A helical minibinder against a cytochrome c domain

The target is a cytochrome c domain-containing protein from Planctomycetota, and the sequence used here may be a single domain of it. The site considered spans helices and loops, with a mixture of hydrophobic, polar and charged side chains.

Target sequence: MRSKAIVSFLFSGSLFCLSFSNIFADEVDTDAIYAEKCALCHGEDGKGTPTGINFGVKNFTDQDWLKSRTVDDFTNSITNGNPDNPNYLPFGDILSEEEIAAMANYVMGRFKQ

The binder has 65 residues in three helices, and starts as: SLRLLLQLLLSLLSSGKMTKSEMQSLHQDFQKEIKKRKKDDGDDDSDRRAEKFFSFMYEDFMKNN

Folding the sequences together gives this model.
Amino acid sequence: MRSKAIVSFLFSGSLFCLSFSNIFADEVDTDAIYAEKCALCHGEDGKGTPTGINFGVKNFTDQDWLKSRTVDDFTNSITNGNPDNPNYLPFGDILSEEEIAAMANYVMGRFKQ
Amino acid sequence: SLRLLLQLLLSLLSSGKMTKSEMQSLHQDFQKEIKKRKKDDGDDDSDRRAEKFFSFMYEDFMKNN
């Protein structure tokens, strides 16, 4: 009991120190990336603009679909495109790996309930 | 490069300040870069998707402006 509590306390402390690194991660402005590169087709509400709907984009607020996805699924689709939609632009050469990972988490965090 | 042309396209479209002349210039540069990449590396799925995307955005922009 004591050793597990000590490890838990130290782990919480280490996690808090790792939060300092997350302060520097604020340099990836996911809101700006979404507005500039994604919202044109997906919309600020994630439901799809008329242009995006014509492209066949998915509705990010569809919880059945969204809950079937993982962060890795979004990372792959953003990087390489979506094999089920040949119109989907791959961002692997437009965004860095760090930016793509941040955007995958952003979509999951913003629209998943 | 192709990536810079795509980044510029998306930035200008999202700003709402793109002119027809800018779109036509980007279209010409994009086609030249795609032709170069096909010659150097052959067909690539990523390049085909970018080409389809640019063609759609070009046509949509020209119809509405």

Every structure and every effect on binding described here is predicted by computation, not measured. Each candidate is made from the best design so far, initially the starting design, which has no reliable placement on the target. Swaps always refer to binder residues.

The first candidate, p.Arg3Glu/p.Phe53Met/p.Phe56Leu, has lower predicted affinity and is dropped. It reverses a charge on helix 1 and removes two aromatic rings from helix 3. Neither it nor its parent docks convincingly, so contacts cannot explain the loss.

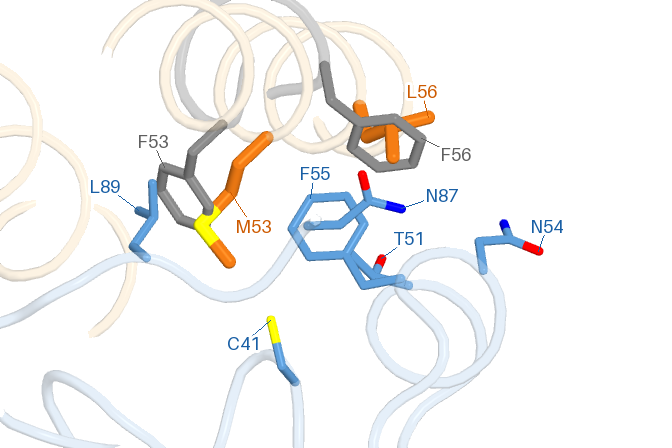
The swaps p.Phe53Met/p.Phe56Leu near target Phe55, Asn87 and Leu89, with old side chains gray, new ones orange and target residues blue. Only one of the repeated predictions is pictured each time, with dashes for its possible hydrogen bonds; some don't hold up in repeat predictions, and the text doesn't count them.

With p.Arg3His/p.Leu13Val, predicted affinity decreases. Both helix 1 side chains become smaller, but the placement stays uncertain and offers no explanation. The starting design is retained.

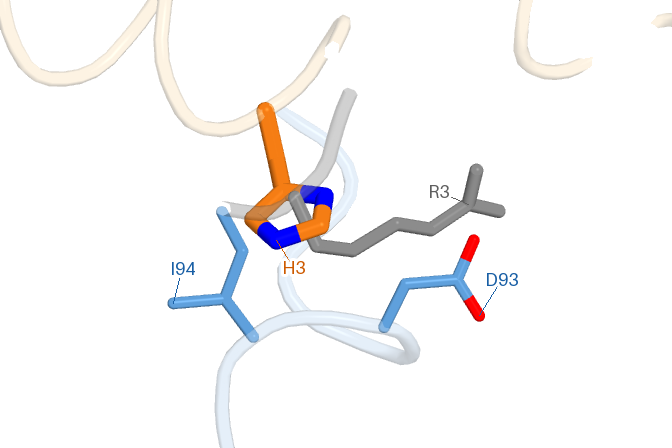
The swap p.Arg3His with target Asp93 and Ile94.

The pair p.Lys52His/p.Phe56Leu is predicted to improve binding and is carried forward. A defined complex now appears: on helix 3, His52 lies against target Pro86 and Asn87 and hydrogen-bonds to the latter, while Leu56 meets target Phe55 and Asn87. Leu56 also occurs in the first candidate, so its benefit, if any, seems to depend on the accompanying swaps.

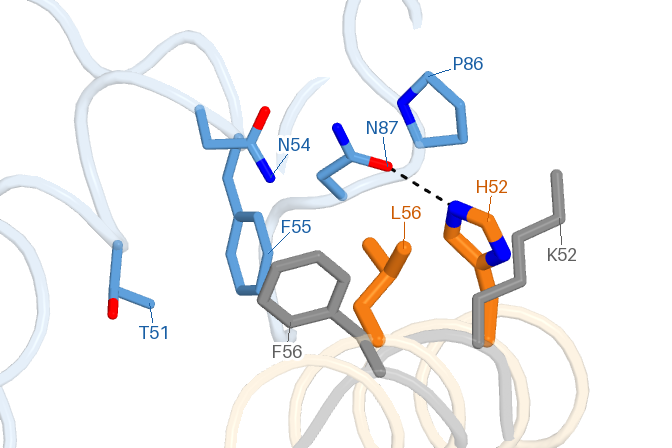
The swaps p.Lys52His/p.Phe56Leu with target Phe55, Pro86 and Asn87.

For p.Leu13Phe/p.Arg49Leu/p.Ala50Val there is a large predicted loss, and the swaps are discarded. The binder no longer docks reliably. Previously, Leu13 rested on target Leu40, Ala50 grazed target Leu89, and Arg49 lay against target Pro90 while hydrogen-bonding to the backbone of Asn82. A leucine side chain cannot make that bond, which may be part of the cost.

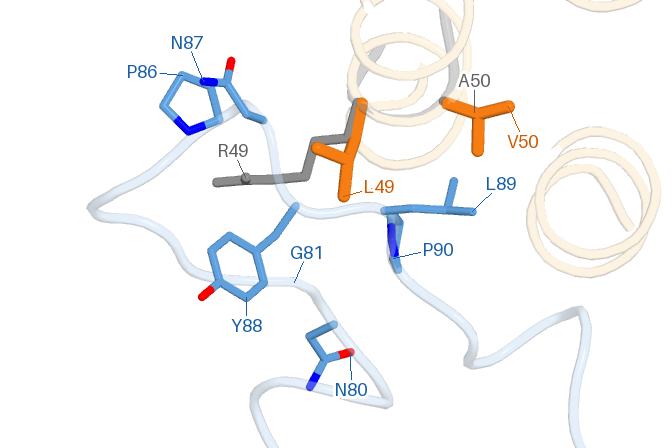
The swaps p.Arg49Leu/p.Ala50Val overlaid on the earlier design's pose, near target Tyr88, Leu89 and Pro90.

Under p.Gln7Arg/p.Phe53Ile/p.Leu56Ala/p.Met57Phe, the modelled interface deteriorates sharply, and the candidate is set aside with its placement unresolved. All four original residues touched the target: Gln7 at Ile94, including a backbone hydrogen bond, Phe53 at Leu89, and both Leu56 and Met57 at Phe55. Reshaping so much of the contact surface probably spoils the fit.

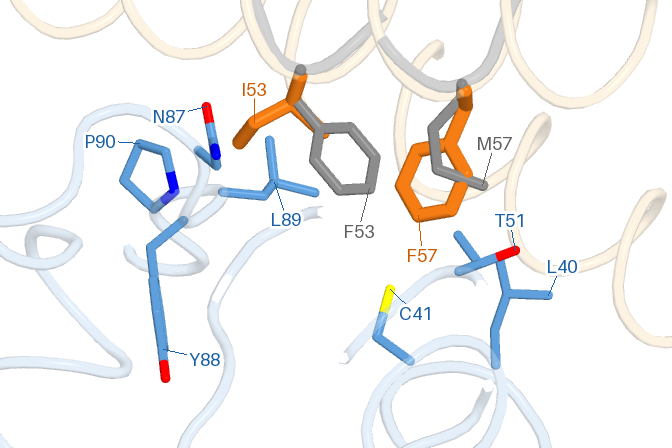
The swaps p.Phe53Ile/p.Met57Phe overlaid on the earlier design's pose, near target Leu40, Thr51 and Leu89.

Predicted affinity is much lower for p.Leu13Trp/p.Leu56Ser, which is not kept. No dependable complex forms in the model. Tryptophan may be too bulky beside target Leu40, and serine too small and polar to cover target Phe55, but the two effects cannot be separated.

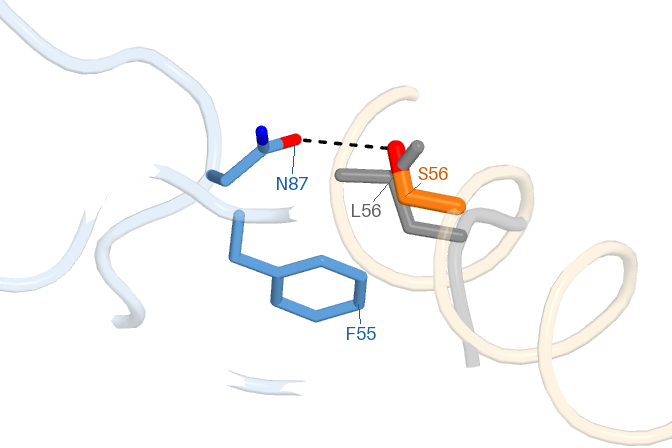
The swap p.Leu56Ser with target Phe55 and Asn87.

The candidate p.Arg3Lys/p.Leu10Phe/p.Ser46Trp/p.Tyr58Phe brings a predicted gain and becomes the best design so far. On helix 1, Phe10 keeps the leucine's contacts with target Lys37 and Phe91 and also reaches Leu40 and Leu89. On helix 3, where serine only skimmed the surface, Trp46 covers target Pro90, Asp93 and Ile94 and hydrogen-bonds to the Pro90 backbone. Position 3 shifts from target Asp93 to Ile94, and position 58 makes no lasting contact either way.

Elsewhere, binder Arg49 moves its hydrogen bond from the backbone of target Asn82 to that of Tyr88, while binder Leu6 and His52 lose their packing against target Ile94 and Pro86, respectively. Burial of more nonpolar surface under the rings at 10 and 46 is a plausible source of the gain, though neither is tested alone.

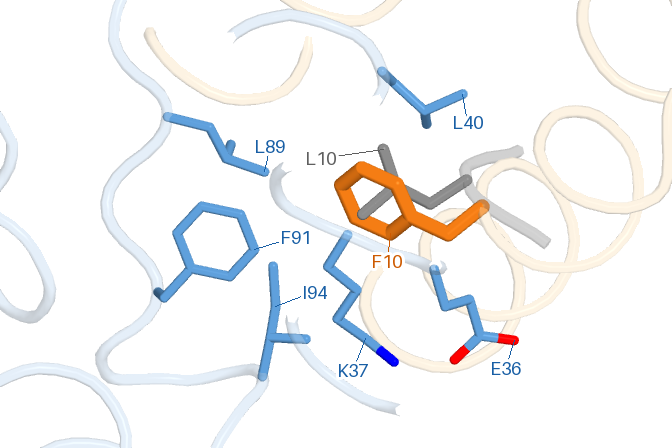
The swap p.Leu10Phe with target Lys37, Leu40, Leu89 and Phe91.

The combination p.Lys3Glu/p.Leu13Lys/p.Leu56Gly is predicted to impair binding severely and is rejected. Glu3 brings a negative charge close to target Asp93, Lys13 sets a charged residue against hydrophobic target Leu40, and Gly56 gives up nearly all the packing on target Phe55 and Asn87. New hydrogen bonds from binder Ser11 and Arg49 apparently do not compensate.

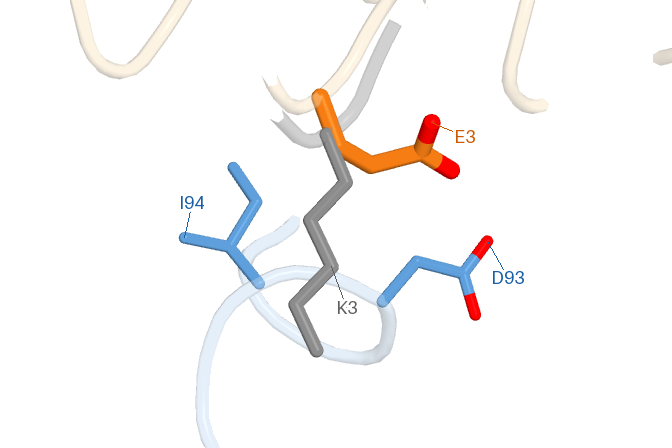
The swap p.Lys3Glu with target Asp93 and Ile94.

Predicted affinity decreases steeply with p.Trp46Glu/p.His52Tyr, so the parent stays. The docking becomes uncertain once the side chains that hydrogen-bonded to target Pro90 and Asn87 are both replaced. Glu46 may also be repelled by target Asp93.

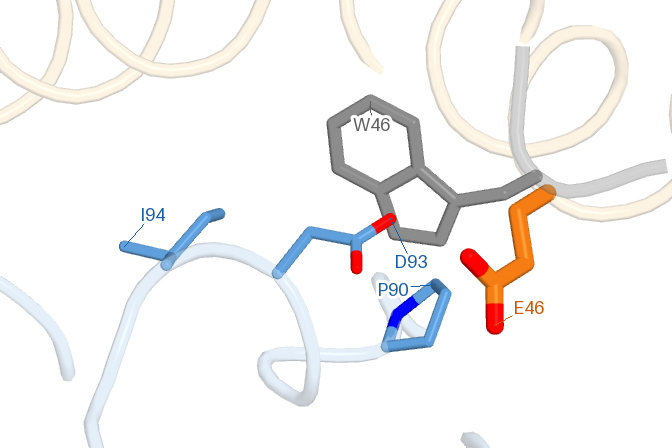
The swap p.Trp46Glu with target Pro90, Asp93 and Ile94.

With p.Leu13Arg/p.Phe53Tyr, the modelled interface deteriorates, and neither swap is kept. Tyr53 still meets target Leu89, but Arg13 scarcely reaches target Leu40. Although binder Met57 picks up Leu40, Phe10 loses both of those target residues and Lys3 leaves target Ile94, suggesting that helix 1 sits less snugly.

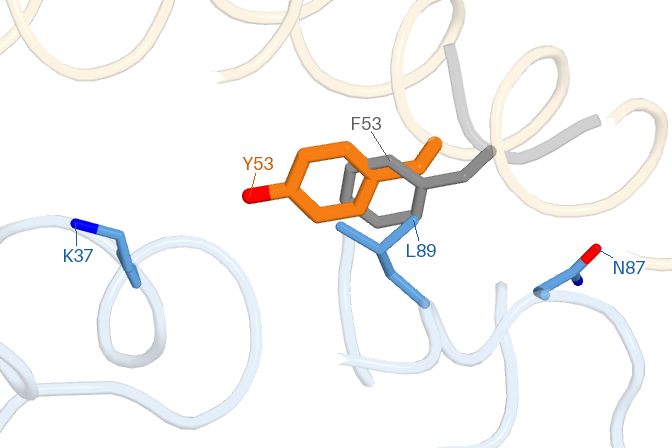
The swap p.Phe53Tyr with target Lys37, Asn87 and Leu89.

For p.Leu6Ile/p.Ser11Lys, predicted affinity is higher, and both helix 1 swaps are adopted. Ile6 only brushes target Leu89 and Ile94, whereas leucine packed against Leu89. Lys11, like the serine before it, hardly touches target Glu36, though their opposite charges may help. Binder Gln7 regains target Ile94 as Trp46 loses target Asp93. These contacts do not clearly explain the gain.

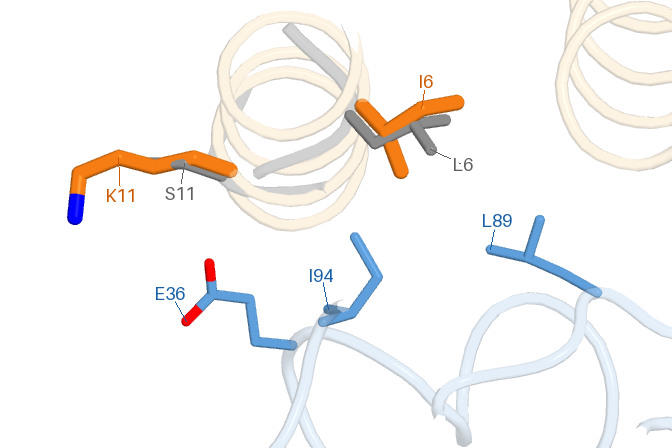
The swaps p.Leu6Ile/p.Ser11Lys with target Glu36, Leu89 and Ile94.

The set p.Lys11Leu/p.Arg49Val/p.Phe53Ile/p.Leu56Gln gives a large predicted loss and is dropped. The binder has no settled position. Valine cannot reproduce the arginine's hydrogen bond to target Tyr88, the ring against target Leu89 is gone, and a polar amide replaces the leucine on target Phe55. Any of these could contribute.

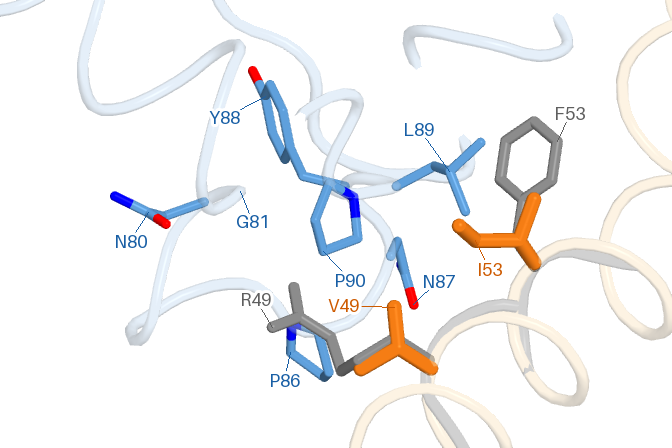
The swaps p.Arg49Val/p.Phe53Ile overlaid on the earlier design's pose, near target Tyr88, Leu89 and Pro90.

After p.Gln7Met/p.Phe10Tyr, predicted affinity is far lower, and the best design so far stands. Met7 preserves the contact with target Ile94, while Tyr10 holds target Lys37 and Phe91 but loses Leu89. The added hydroxyl may be poorly tolerated in this nonpolar patch, although the visible change is modest for so large a loss.

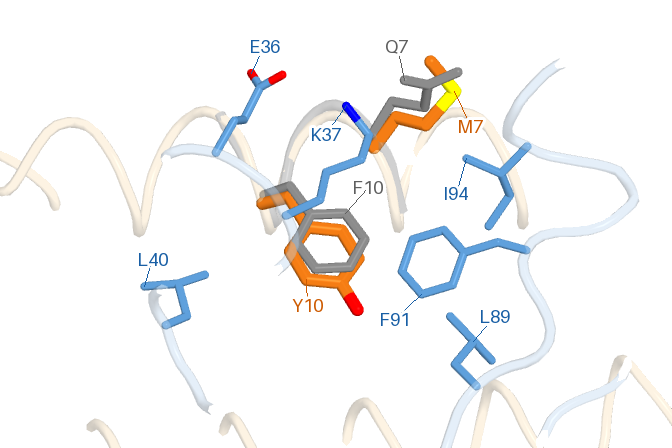
The swaps p.Gln7Met/p.Phe10Tyr with target Lys37, Leu89, Phe91 and Ile94.

Introducing p.Lys11Arg/p.Ala50Pro/p.His52Glu/p.Leu56Phe is predicted to impair binding greatly, and the candidate is discarded. It cannot be placed with confidence. Proline may distort helix 3, glutamate replaces the histidine that bonded to target Asn87, and position 56, beside target Phe55, returns to its bulkier starting residue.

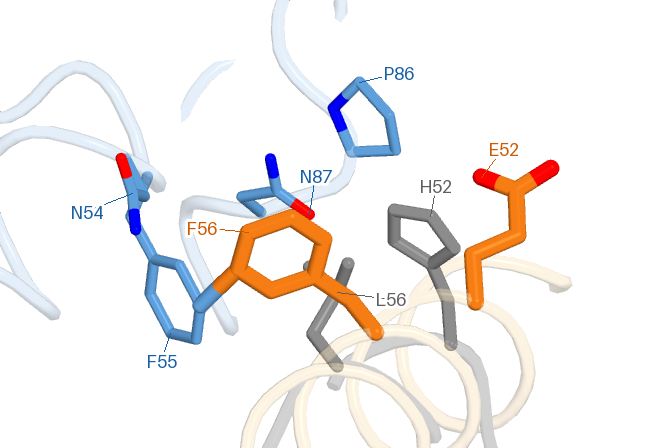
The swaps p.His52Glu/p.Leu56Phe overlaid on the earlier design's pose, near target Phe55, Pro86 and Asn87.

With p.Lys35Gln/p.Arg37Lys/p.Lys63Ala, predicted affinity increases, and all three swaps are kept. None of these positions, two on helix 2 and one on helix 3, touches the target consistently before or after. Contacts therefore give no explanation, though an indirect effect of the reduced positive charge is possible.

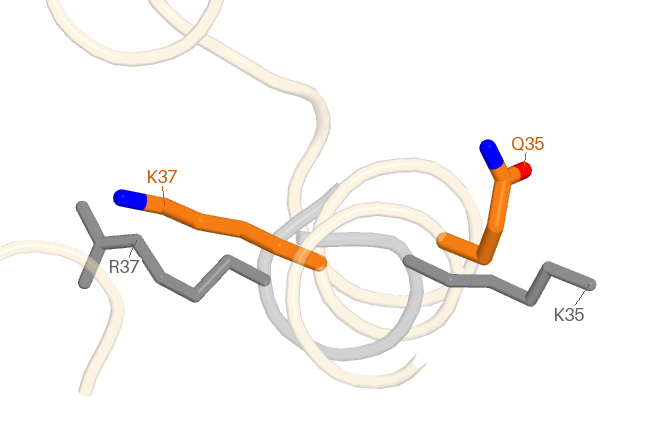
The swaps p.Lys35Gln/p.Arg37Lys, with no target residue near enough to draw.

The pair p.Lys32Glu/p.Gly42Glu leaves predicted affinity essentially unchanged and is not adopted. These positions, in helix 2 and a loop, make no persistent contact with the target in either form.

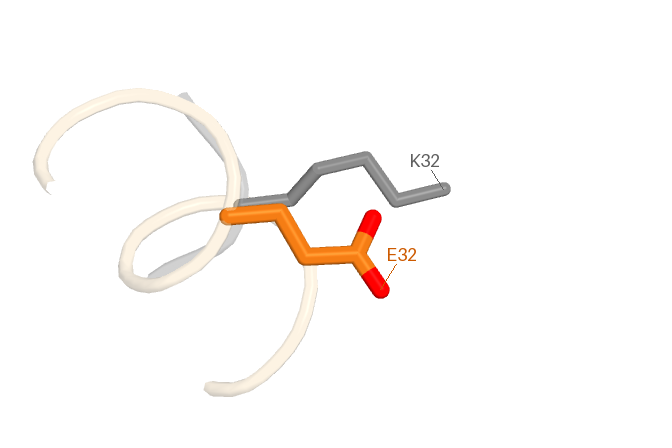
The swap p.Lys32Glu, with no target residue near enough to draw.

The best design overall is the one completed by p.Lys35Gln/p.Arg37Lys/p.Lys63Ala, with a confidently modelled interface and far higher predicted affinity than the start. Its sequence is: SLKLLIQLLFKLLSSGKMTKSEMQSLHQDFQKEIQKKKKDDGDDDWDRRAEHFFSLMFEDFMANN

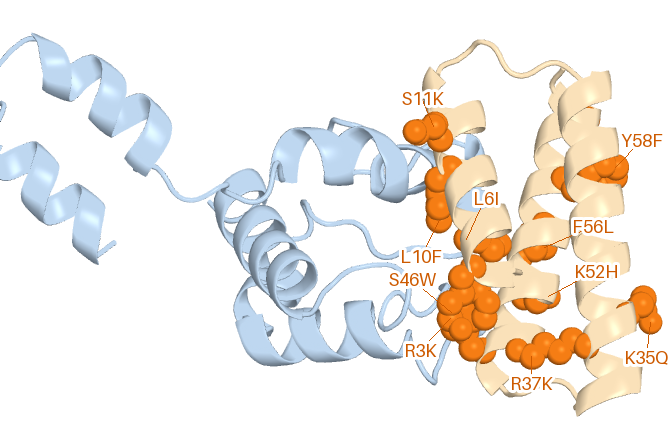
The whole final complex, with the target pale blue, the binder pale orange and side chains that differ from the start as orange spheres.

The predictions favor a binder that presents two helices to this target. On helix 1, they favor a nonpolar ring, Phe10, among target Lys37, Leu40, Leu89 and Phe91, and a medium aliphatic residue, Leu13, on target Leu40. At the edges, Lys3 forms a salt bridge with target Asp93, Gln7 rests on target Ile94 and Ser14 on target Glu36.

On helix 3, they favor hydrogen-bonding side chains along the target's loop: Trp46 to the Pro90 backbone, Arg49 to the Tyr88 backbone and His52 to Asn87. Hydrophobic Phe53 covers target Leu89, Leu56 and Met57 cover target Phe55, and Asp60 hydrogen-bonds to target Thr51. Since the swaps come in groups, the warnings are inferences: the predictions disfavor acidic residues near target Asp93, a hydroxyl on the ring at binder position 10, bulky or charged residues at 13, tiny or polar ones at 56, and replacement of binder Trp46, Arg49, His52 or Phe53.